# Fitting a helical minibinder to an Hpt domain

The starting design is a 90-residue minibinder that lays two helices against an Hpt domain-containing protein from Dyella sp.

Target: MSPTNVNPASFARSAEVRKIFIRSCEADLRAILHAWEQQDKDDLLKRLHALKGALIVFRAGDAAALCEQFEEDLRKHSLPACEGALLQLDRALRDLIDSYQ

Starting binder: SKEEARKKLEKKFKKLIKELIEFYEEIEEEWDKEEEKLIKKAKKKGKKDPDGKYELHDFKSDRGDAMRFLMKLFAQVFQRFLEELREIER

The two are predicted to dock like this:
């Protein structure tokens, strides 16, 4: 799915909703990095699937596409071969989180 | 007073839920429009258009993931309300 990227003003209505989203993204990023460190591929896929749902709701389409790419890479390749996808997602999520500050 | 604090919390919670419902309705309208476009696209590619049906299937799956997050969002708001209420009751 490729939902149209939109600027935050078109979907964000209150600071409270944005804070909940950002906290969820921060928690998901921590869980993903932890699952990576533990080399737990199944947990990684579970966490990426859940994160993709949140990113779709908040119309962060570029980050959602990176989640999907990372999921596809994990299904096709070994964990070490997927480090590039992890780093791209990590950067995109940190940029997204910072843009809401 | 505890009664005054409860009323302020109730007003805050009601406002937040109304905002979340409006947010949900806006997103749902957008997804309905996109789904309608994908249905039309699948029909136009002909009777044997597995690509069009596949795009629609993937979109519905993603929409389901998004709906699960929305339910989690509502649940988190409700849990926060309960936590704050317990703090007032102490």
């Amino acid at each position: 799915m490729s939902p149209t990227n939109v600027n935050p003003a078109s979907f964000a209505r209150s600071a409270e909703v944005r804070k909940i989203f950002i906290r969820s993204c921060e928690a998901d990023l921590r869980a993903i990095l932890h699952a990576w460190e533990q080399q737990d591929k199944d947990d990684l896929l579970k966490r990426l699937h859940a994160l993709k749902g949140a990113l779709i709701v908040f119309r962060a389409g570029d980050a959602a596409a990176l989640c999907e790419q990372f999921e596809e890479d994990l299904r096709k390749h070994s964990l070490p071969a997927c480090e590039g996808a992890l780093l791209q997602l990590d950067r995109a999520l940190r940029d997204l989180i910072d843009s809401y500050q | 007073s505890k009664e005054e604090a409860r009323k302020k919390l109730e007003k805050k919670f009601k406002k937040l839920i109304k905002e979340l419902i409006e947010f949900y309705e806006e997103i749902e309208e957008e997804w309905d429009k996109e789904e309608e476009k994908l249905i039309k696209k699948a029909k136009k590619k002909g009777k044997k258009d597995p690509d069009g049906k596949y795009e629609l299937h993937d979109f519905k799956s993603d929409r389901g993931d998004a709906m699960r997050f929305l339910m989690k969002l509502f649940a988190q708001v409700f849990q926060r309300f309960l936590e704050e209420l317990r703090e007032i009751e102490r």

All structures and outcomes here are model predictions, and none has been checked by experiment.

On binder helix 1, L16 and L20 rest on target E16 and V17, while F23 meets target F11, V57 and F58. Binder E26 and E30 form salt bridges with target R13 and R59. On helix 2, binder F69 covers target G53, A54, V57 and F58, and L73 meets target I20. Binder D62 pairs with target K52, and binder D65 hydrogen-bonds to target H49.

Each variant edits the binder and is compared with the template, the best design so far.

## E26M+E30N+D65K+L73G

What happens when three acids and a leucine are replaced together? The predicted effect is neutral, and the template stays. Both salt bridges from helix 1 disappear, although binder M26 finds target F11. Binder K65 lies against target H49 and K52, trading a hydrogen bond for a nearby like charge, and G73 only grazes target I20 and F21. Binder L20 and F69 pick up target F21, so gains may offset losses.

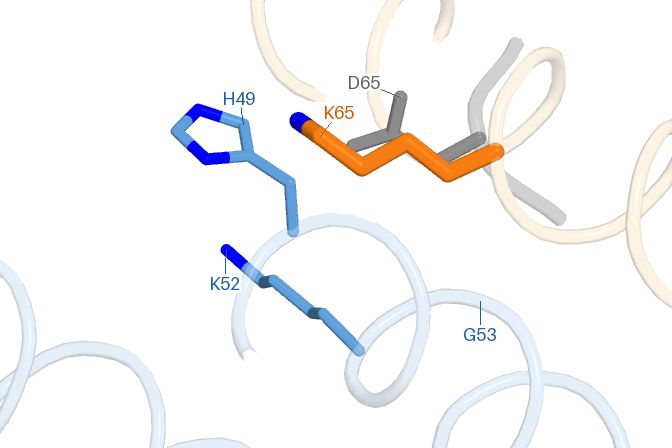
D65K beside target H49, K52 and G53, with the old side chain gray, the new one orange and the target's residues blue. The close-ups each come from a single predicted structure, whose polar contacts are dashed; the description keeps to bonds found in a majority of the models.

## L16V+I27V+E30R+F59Y

How does the binder take two valines and an arginine in helix 1, plus a tyrosine in helix 2? The combination is expected to hurt and is dropped. No reliable pose emerges, so only the old contacts can guide us. The valines shorten side chains that met target E16 and V57, Y59 alters a contact with target M1, and R30 puts a positive charge where an acid paired with target R59. Repulsion is plausible, but no edit can be singled out.

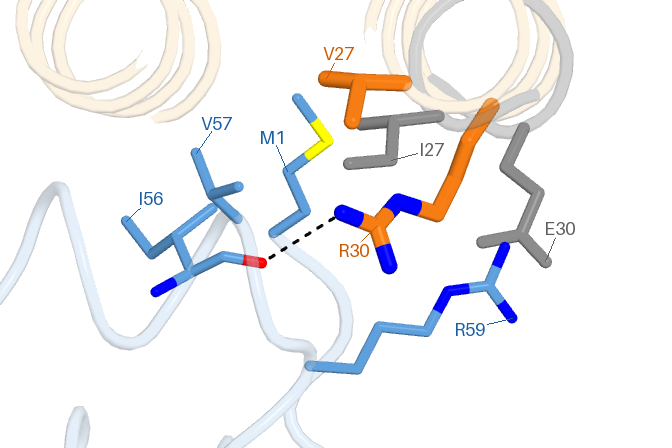
E30R and I27V with target M1, I56, V57 and R59.

## V77L

What does one extra carbon do in helix 2? It is expected to enhance affinity greatly, and this variant becomes the template. Binder V77 scarcely reached target I20, whereas L77 packs against both V17 and I20. Binder L16 also gains contact with target V17. Leucine's longer reach probably fills a gap over this hydrophobic patch, shielding it from water.

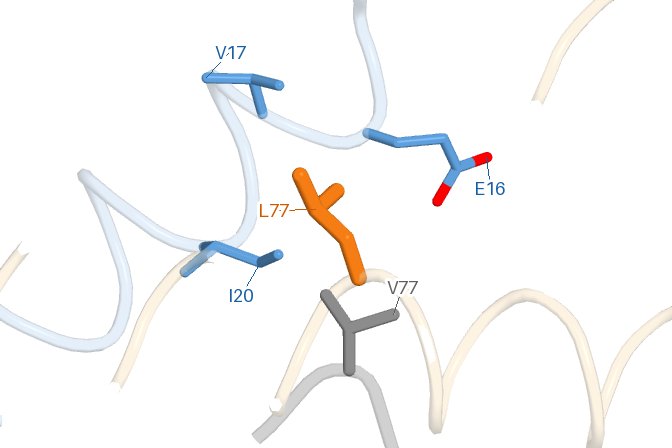
V77L near target E16, V17 and I20.

## L20G

What if this helix 1 side chain is removed altogether? The variant is level by the score and is not adopted. In the current template, binder L20 rests on target F11, which glycine hardly touches. Binder F74 now meets target F11, and L73 replaces L16 against target V17. Neighbors appear able to cover for the missing leucine.

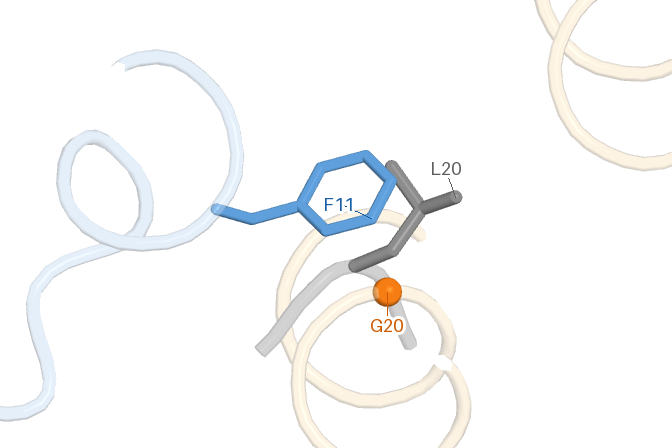
L20G opposite target F11.

## F13Y+L20G+F23Y+F69Y

Suppose that glycine comes with three phenylalanine-to-tyrosine edits? The variant is superior by the score, and all four edits enter the template. Binder F23 had been lying on target A9, F11 and V57. Y23 packs on target P8, F11 and A12 and hydrogen-bonds to the backbone of target V57. Binder Y69 keeps the old ring's contacts and adds target S24, while Y13 and G20 only brush target E16 and F11, respectively.

Tyrosine offers a ring for packing and a hydroxyl for polar partners, which may suit the edges of a hydrophobic patch. The gain, however, belongs to the group.

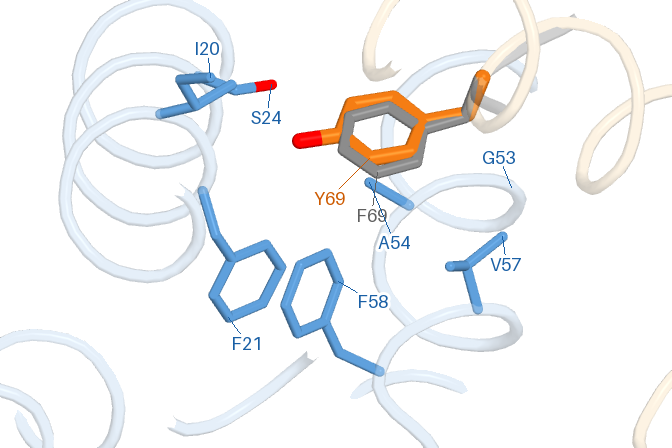
F69Y among target I20, F21, S24, G53, A54, V57 and F58.

## D58Q

Does swapping an acid for an amide in helix 2 matter? No real change is predicted, so D58 stays. The aspartate has no lasting target contact, and glutamine only skims target K52, E68 and R75, apparently too lightly to count.

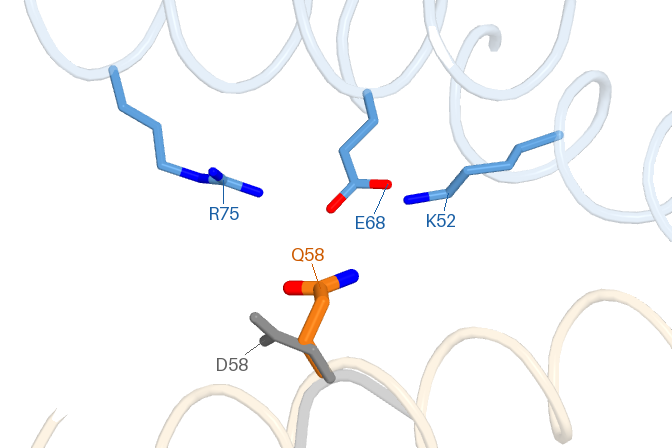
D58Q with target K52, E68 and R75.

## I27V

What does removing one methyl group from helix 1 do? The predicted effect is negative, and I27 is retained. Isoleucine lightly touches target V57 and R59, and valine keeps only the touch on R59. So small a contact change hardly explains the result. Isoleucine may also support the binder's own packing.

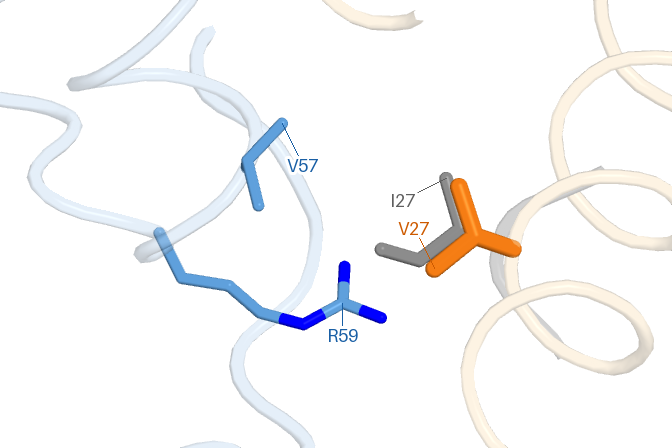
I27V beside target V57 and R59.

## D65A

How does alanine compare with aspartate at this helix 2 position? The edit is expected to help and joins the template. Binder D65 hydrogen-bonded to target H49, whereas A65 simply packs against it. Binder S61 and D62 now hydrogen-bond to that histidine instead, although D62 loses target I56 and Y69 loses target G53.

A small, helix-favoring residue may let its neighbors settle around the histidine. Giving up a hydrogen bond need not be costly when other groups can take over.

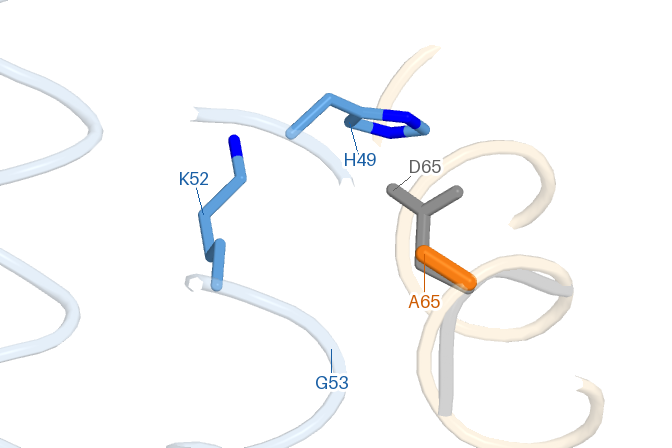
D65A next to target H49, K52 and G53.

## Q76K

What about adding a positive charge to helix 2? Predicted affinity is essentially unchanged, and Q76 remains. Both side chains lean on target I20, probably through their carbon stems, and the lysine finds no salt bridge with the target.

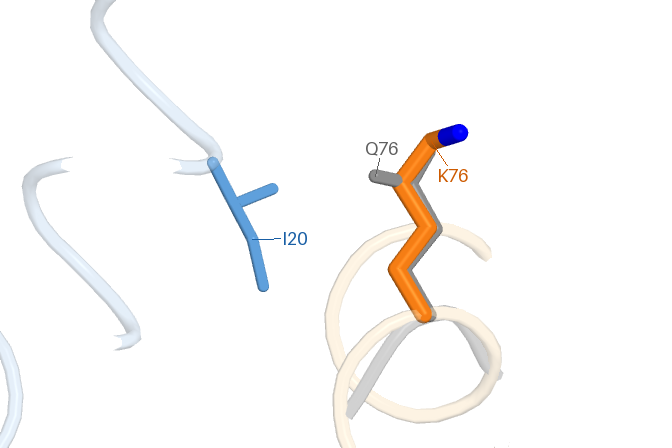
Q76K against target I20.

## D58Q with A65 in place

Does this edit behave differently now that the template carries A65? Its predicted effect is again neutral, and it is left out. Glutamine now grazes target M1, where aspartate has no steady partner. Such faint, shifting contacts suggest a position outside the working interface.

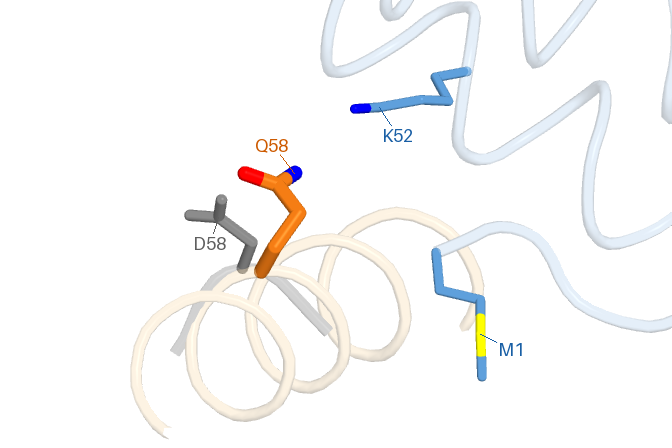
D58Q with target M1 and K52.

## R6M

What follows from replacing an arginine early in helix 1 with methionine? The variant ties by the score, leaving the template as it is. Neither residue holds a contact with the target, so the added hydrophobicity has nothing there to cover.

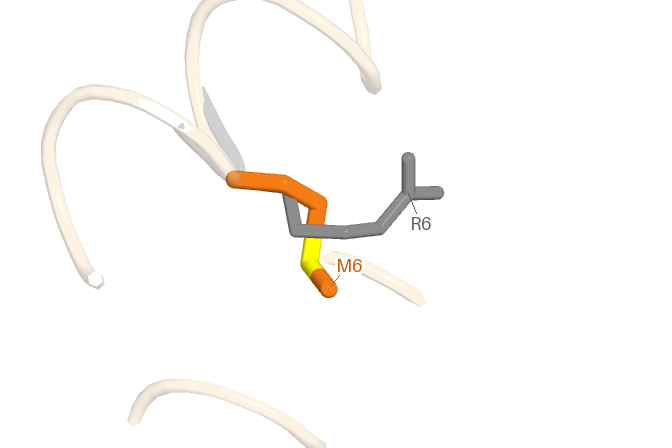
R6M, with no target residue near enough to be drawn.

## E19D

Does the length of this helix 1 acid matter? The edit is expected neither to help nor to hurt, so E19 is kept. Both acids pack against target F11, and the shorter one seems to reach well enough.

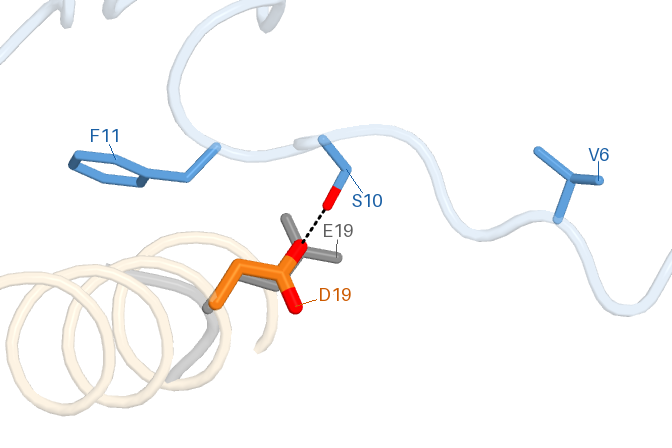
E19D near target V6, S10 and F11.

## Y13E

What if this helix 1 tyrosine becomes glutamate? The predicted effect is negligible, and Y13 stays. Its faint contact with target E16 vanishes, as does the packing of binder K12 and L16 on that residue, while binder F74 gains target F11. The ring at position 13 therefore seems dispensable.

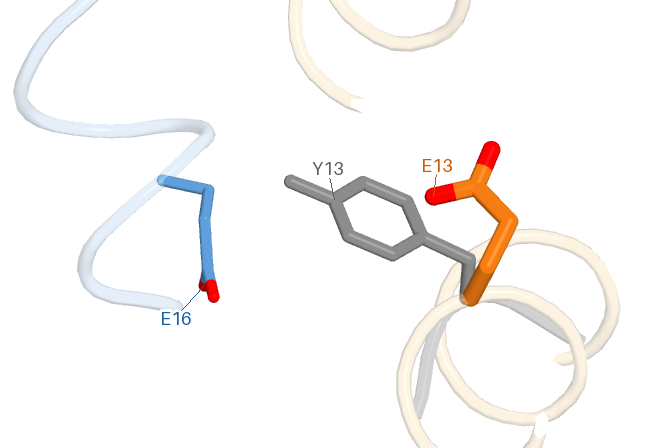
Y13E and target E16.

## L77Y

How does an aromatic ring fare at position 77? It is expected to reduce affinity, so leucine is retained. In this template, binder L77 touches target F11, V17 and I20, but Y77 keeps only the last two. Binder L73 also loses target V17, and W31 loses target I56. A new hydrogen bond from binder Y23 to target R59 and a salt bridge from binder R80 to target E16 apparently fail to compensate. The site seems to select for fit, with valine too short and tyrosine too bulky or polar.

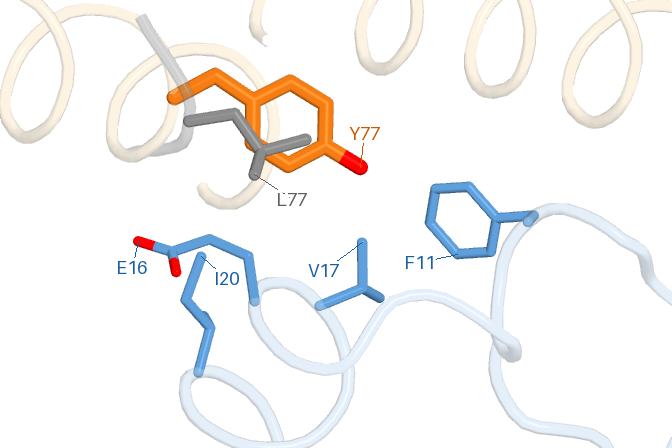
L77Y with target F11, E16, V17 and I20.

## Y23Q

What happens with glutamine in place of the ring at position 23? The variant is inferior by the score and is set aside. Binder Y23 packs on target P8 and F11 and hydrogen-bonds to the backbone of target V57. Q23 touches target A9 and F11 but loses that bond, and new packing by binder W31, D62 and L70 does not rescue it. Glutamine can donate hydrogen bonds too, so the tyrosine's reach and rigid ring are probably what matter.

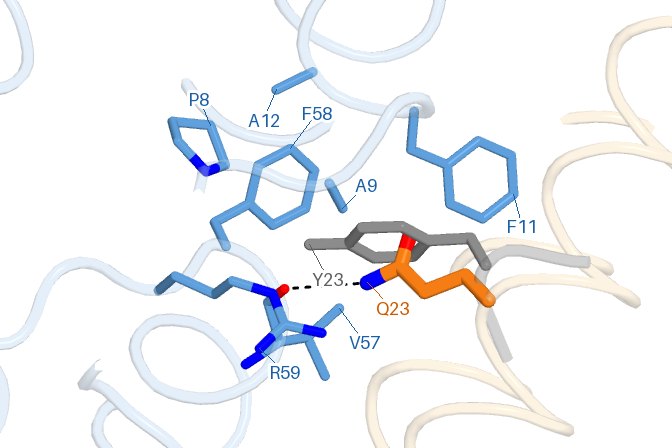
Y23Q among target P8, A9, F11, A12, V57, F58 and R59.

## E22S

What does shortening this helix 1 glutamate to serine do? Affinity is expected to stay about the same, and the template keeps E22. Serine gives up the packing against target V6, suggesting that this loop contact contributes little.

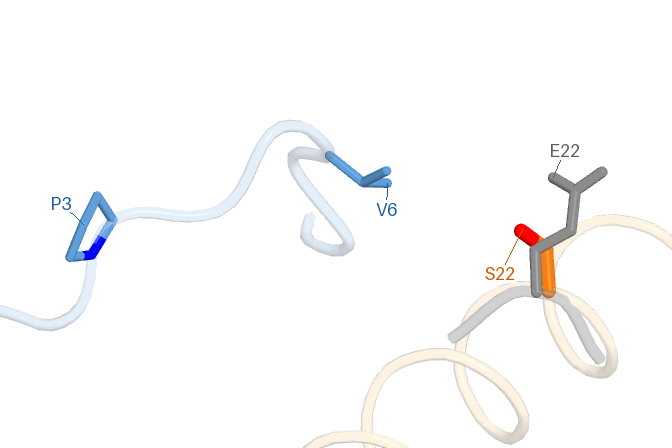
E22S with target P3 and V6.

## E26Y+E30D+Y69D+L73R

How do two edits on each helix play out together? The predicted effect is strongly negative, and none is kept. The variant has no dependable pose. In the template, binder E26 touches target P8 and E30 pairs with target R59. Binder Y69 and L73 cover a largely hydrophobic surface that includes target F11, V17, I20, A54, V57 and F58.

Burying charges there would mean stripping away their water, a likely cause of the loss. It would also explain why an uncharged glycine at 73 was tolerated in an earlier combination, though these four edits cannot be separated.

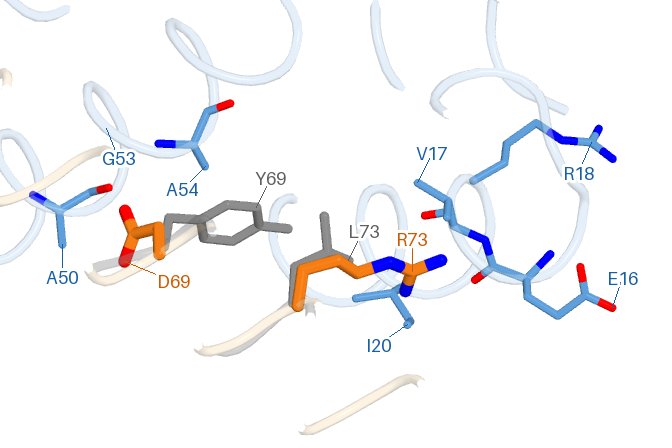
Y69D and L73R, laid onto the template's pose, with target E16, V17, R18, I20, A50, G53 and A54.

## The final design

The best design carries F13Y+L20G+F23Y+D65A+F69Y+V77L. It is far superior to the start by the score, and its interface is predicted with confidence.

Final binder: SKEEARKKLEKKYKKLIKEGIEYYEEIEEEWDKEEEKLIKKAKKKGKKDPDGKYELHDFKSDRGAAMRYLMKLFAQLFQRFLEELREIER

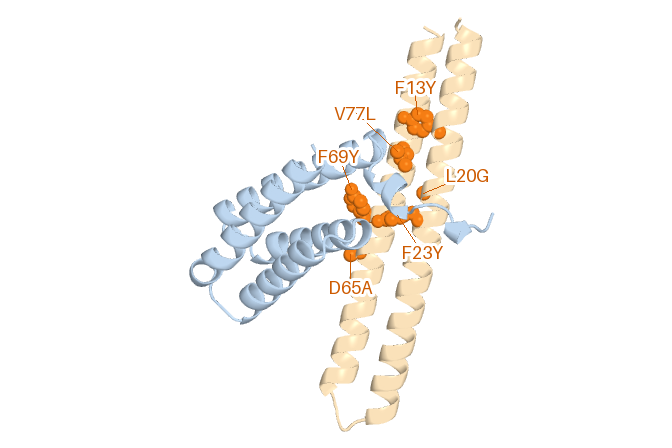
The whole final complex, with the target pale blue, the binder pale orange and side chains that differ from the start as orange spheres.

## What this target wants

The predictions favor well-fitted cover for the hydrophobic surface formed by target F11, V17, I20, V57 and F58. Binder L77 is the clearest case, outdoing both valine and tyrosine. Beside it, L73 and the ring of Y69 span the patch, although neither was edited alone. At binder position 23 the predictions favor tyrosine, which packs while reaching the backbone of target V57, and at 27 they prefer isoleucine to valine.

Around target H49 they favor a small alanine at binder position 65, with S61 and D62 supplying hydrogen bonds. Binder K12, E30 and D62 form salt bridges with target E16, R59 and K52, but their individual worth is unresolved. Binder positions 6, 13, 19, 20, 22, 58 and 76 tolerate the edits tried.

The predictions argue against tyrosine at 77, losing the ring at 23 and trimming 27. More tentatively, they warn against a positive charge facing target R59 and against charged side chains at binder positions 69 and 73.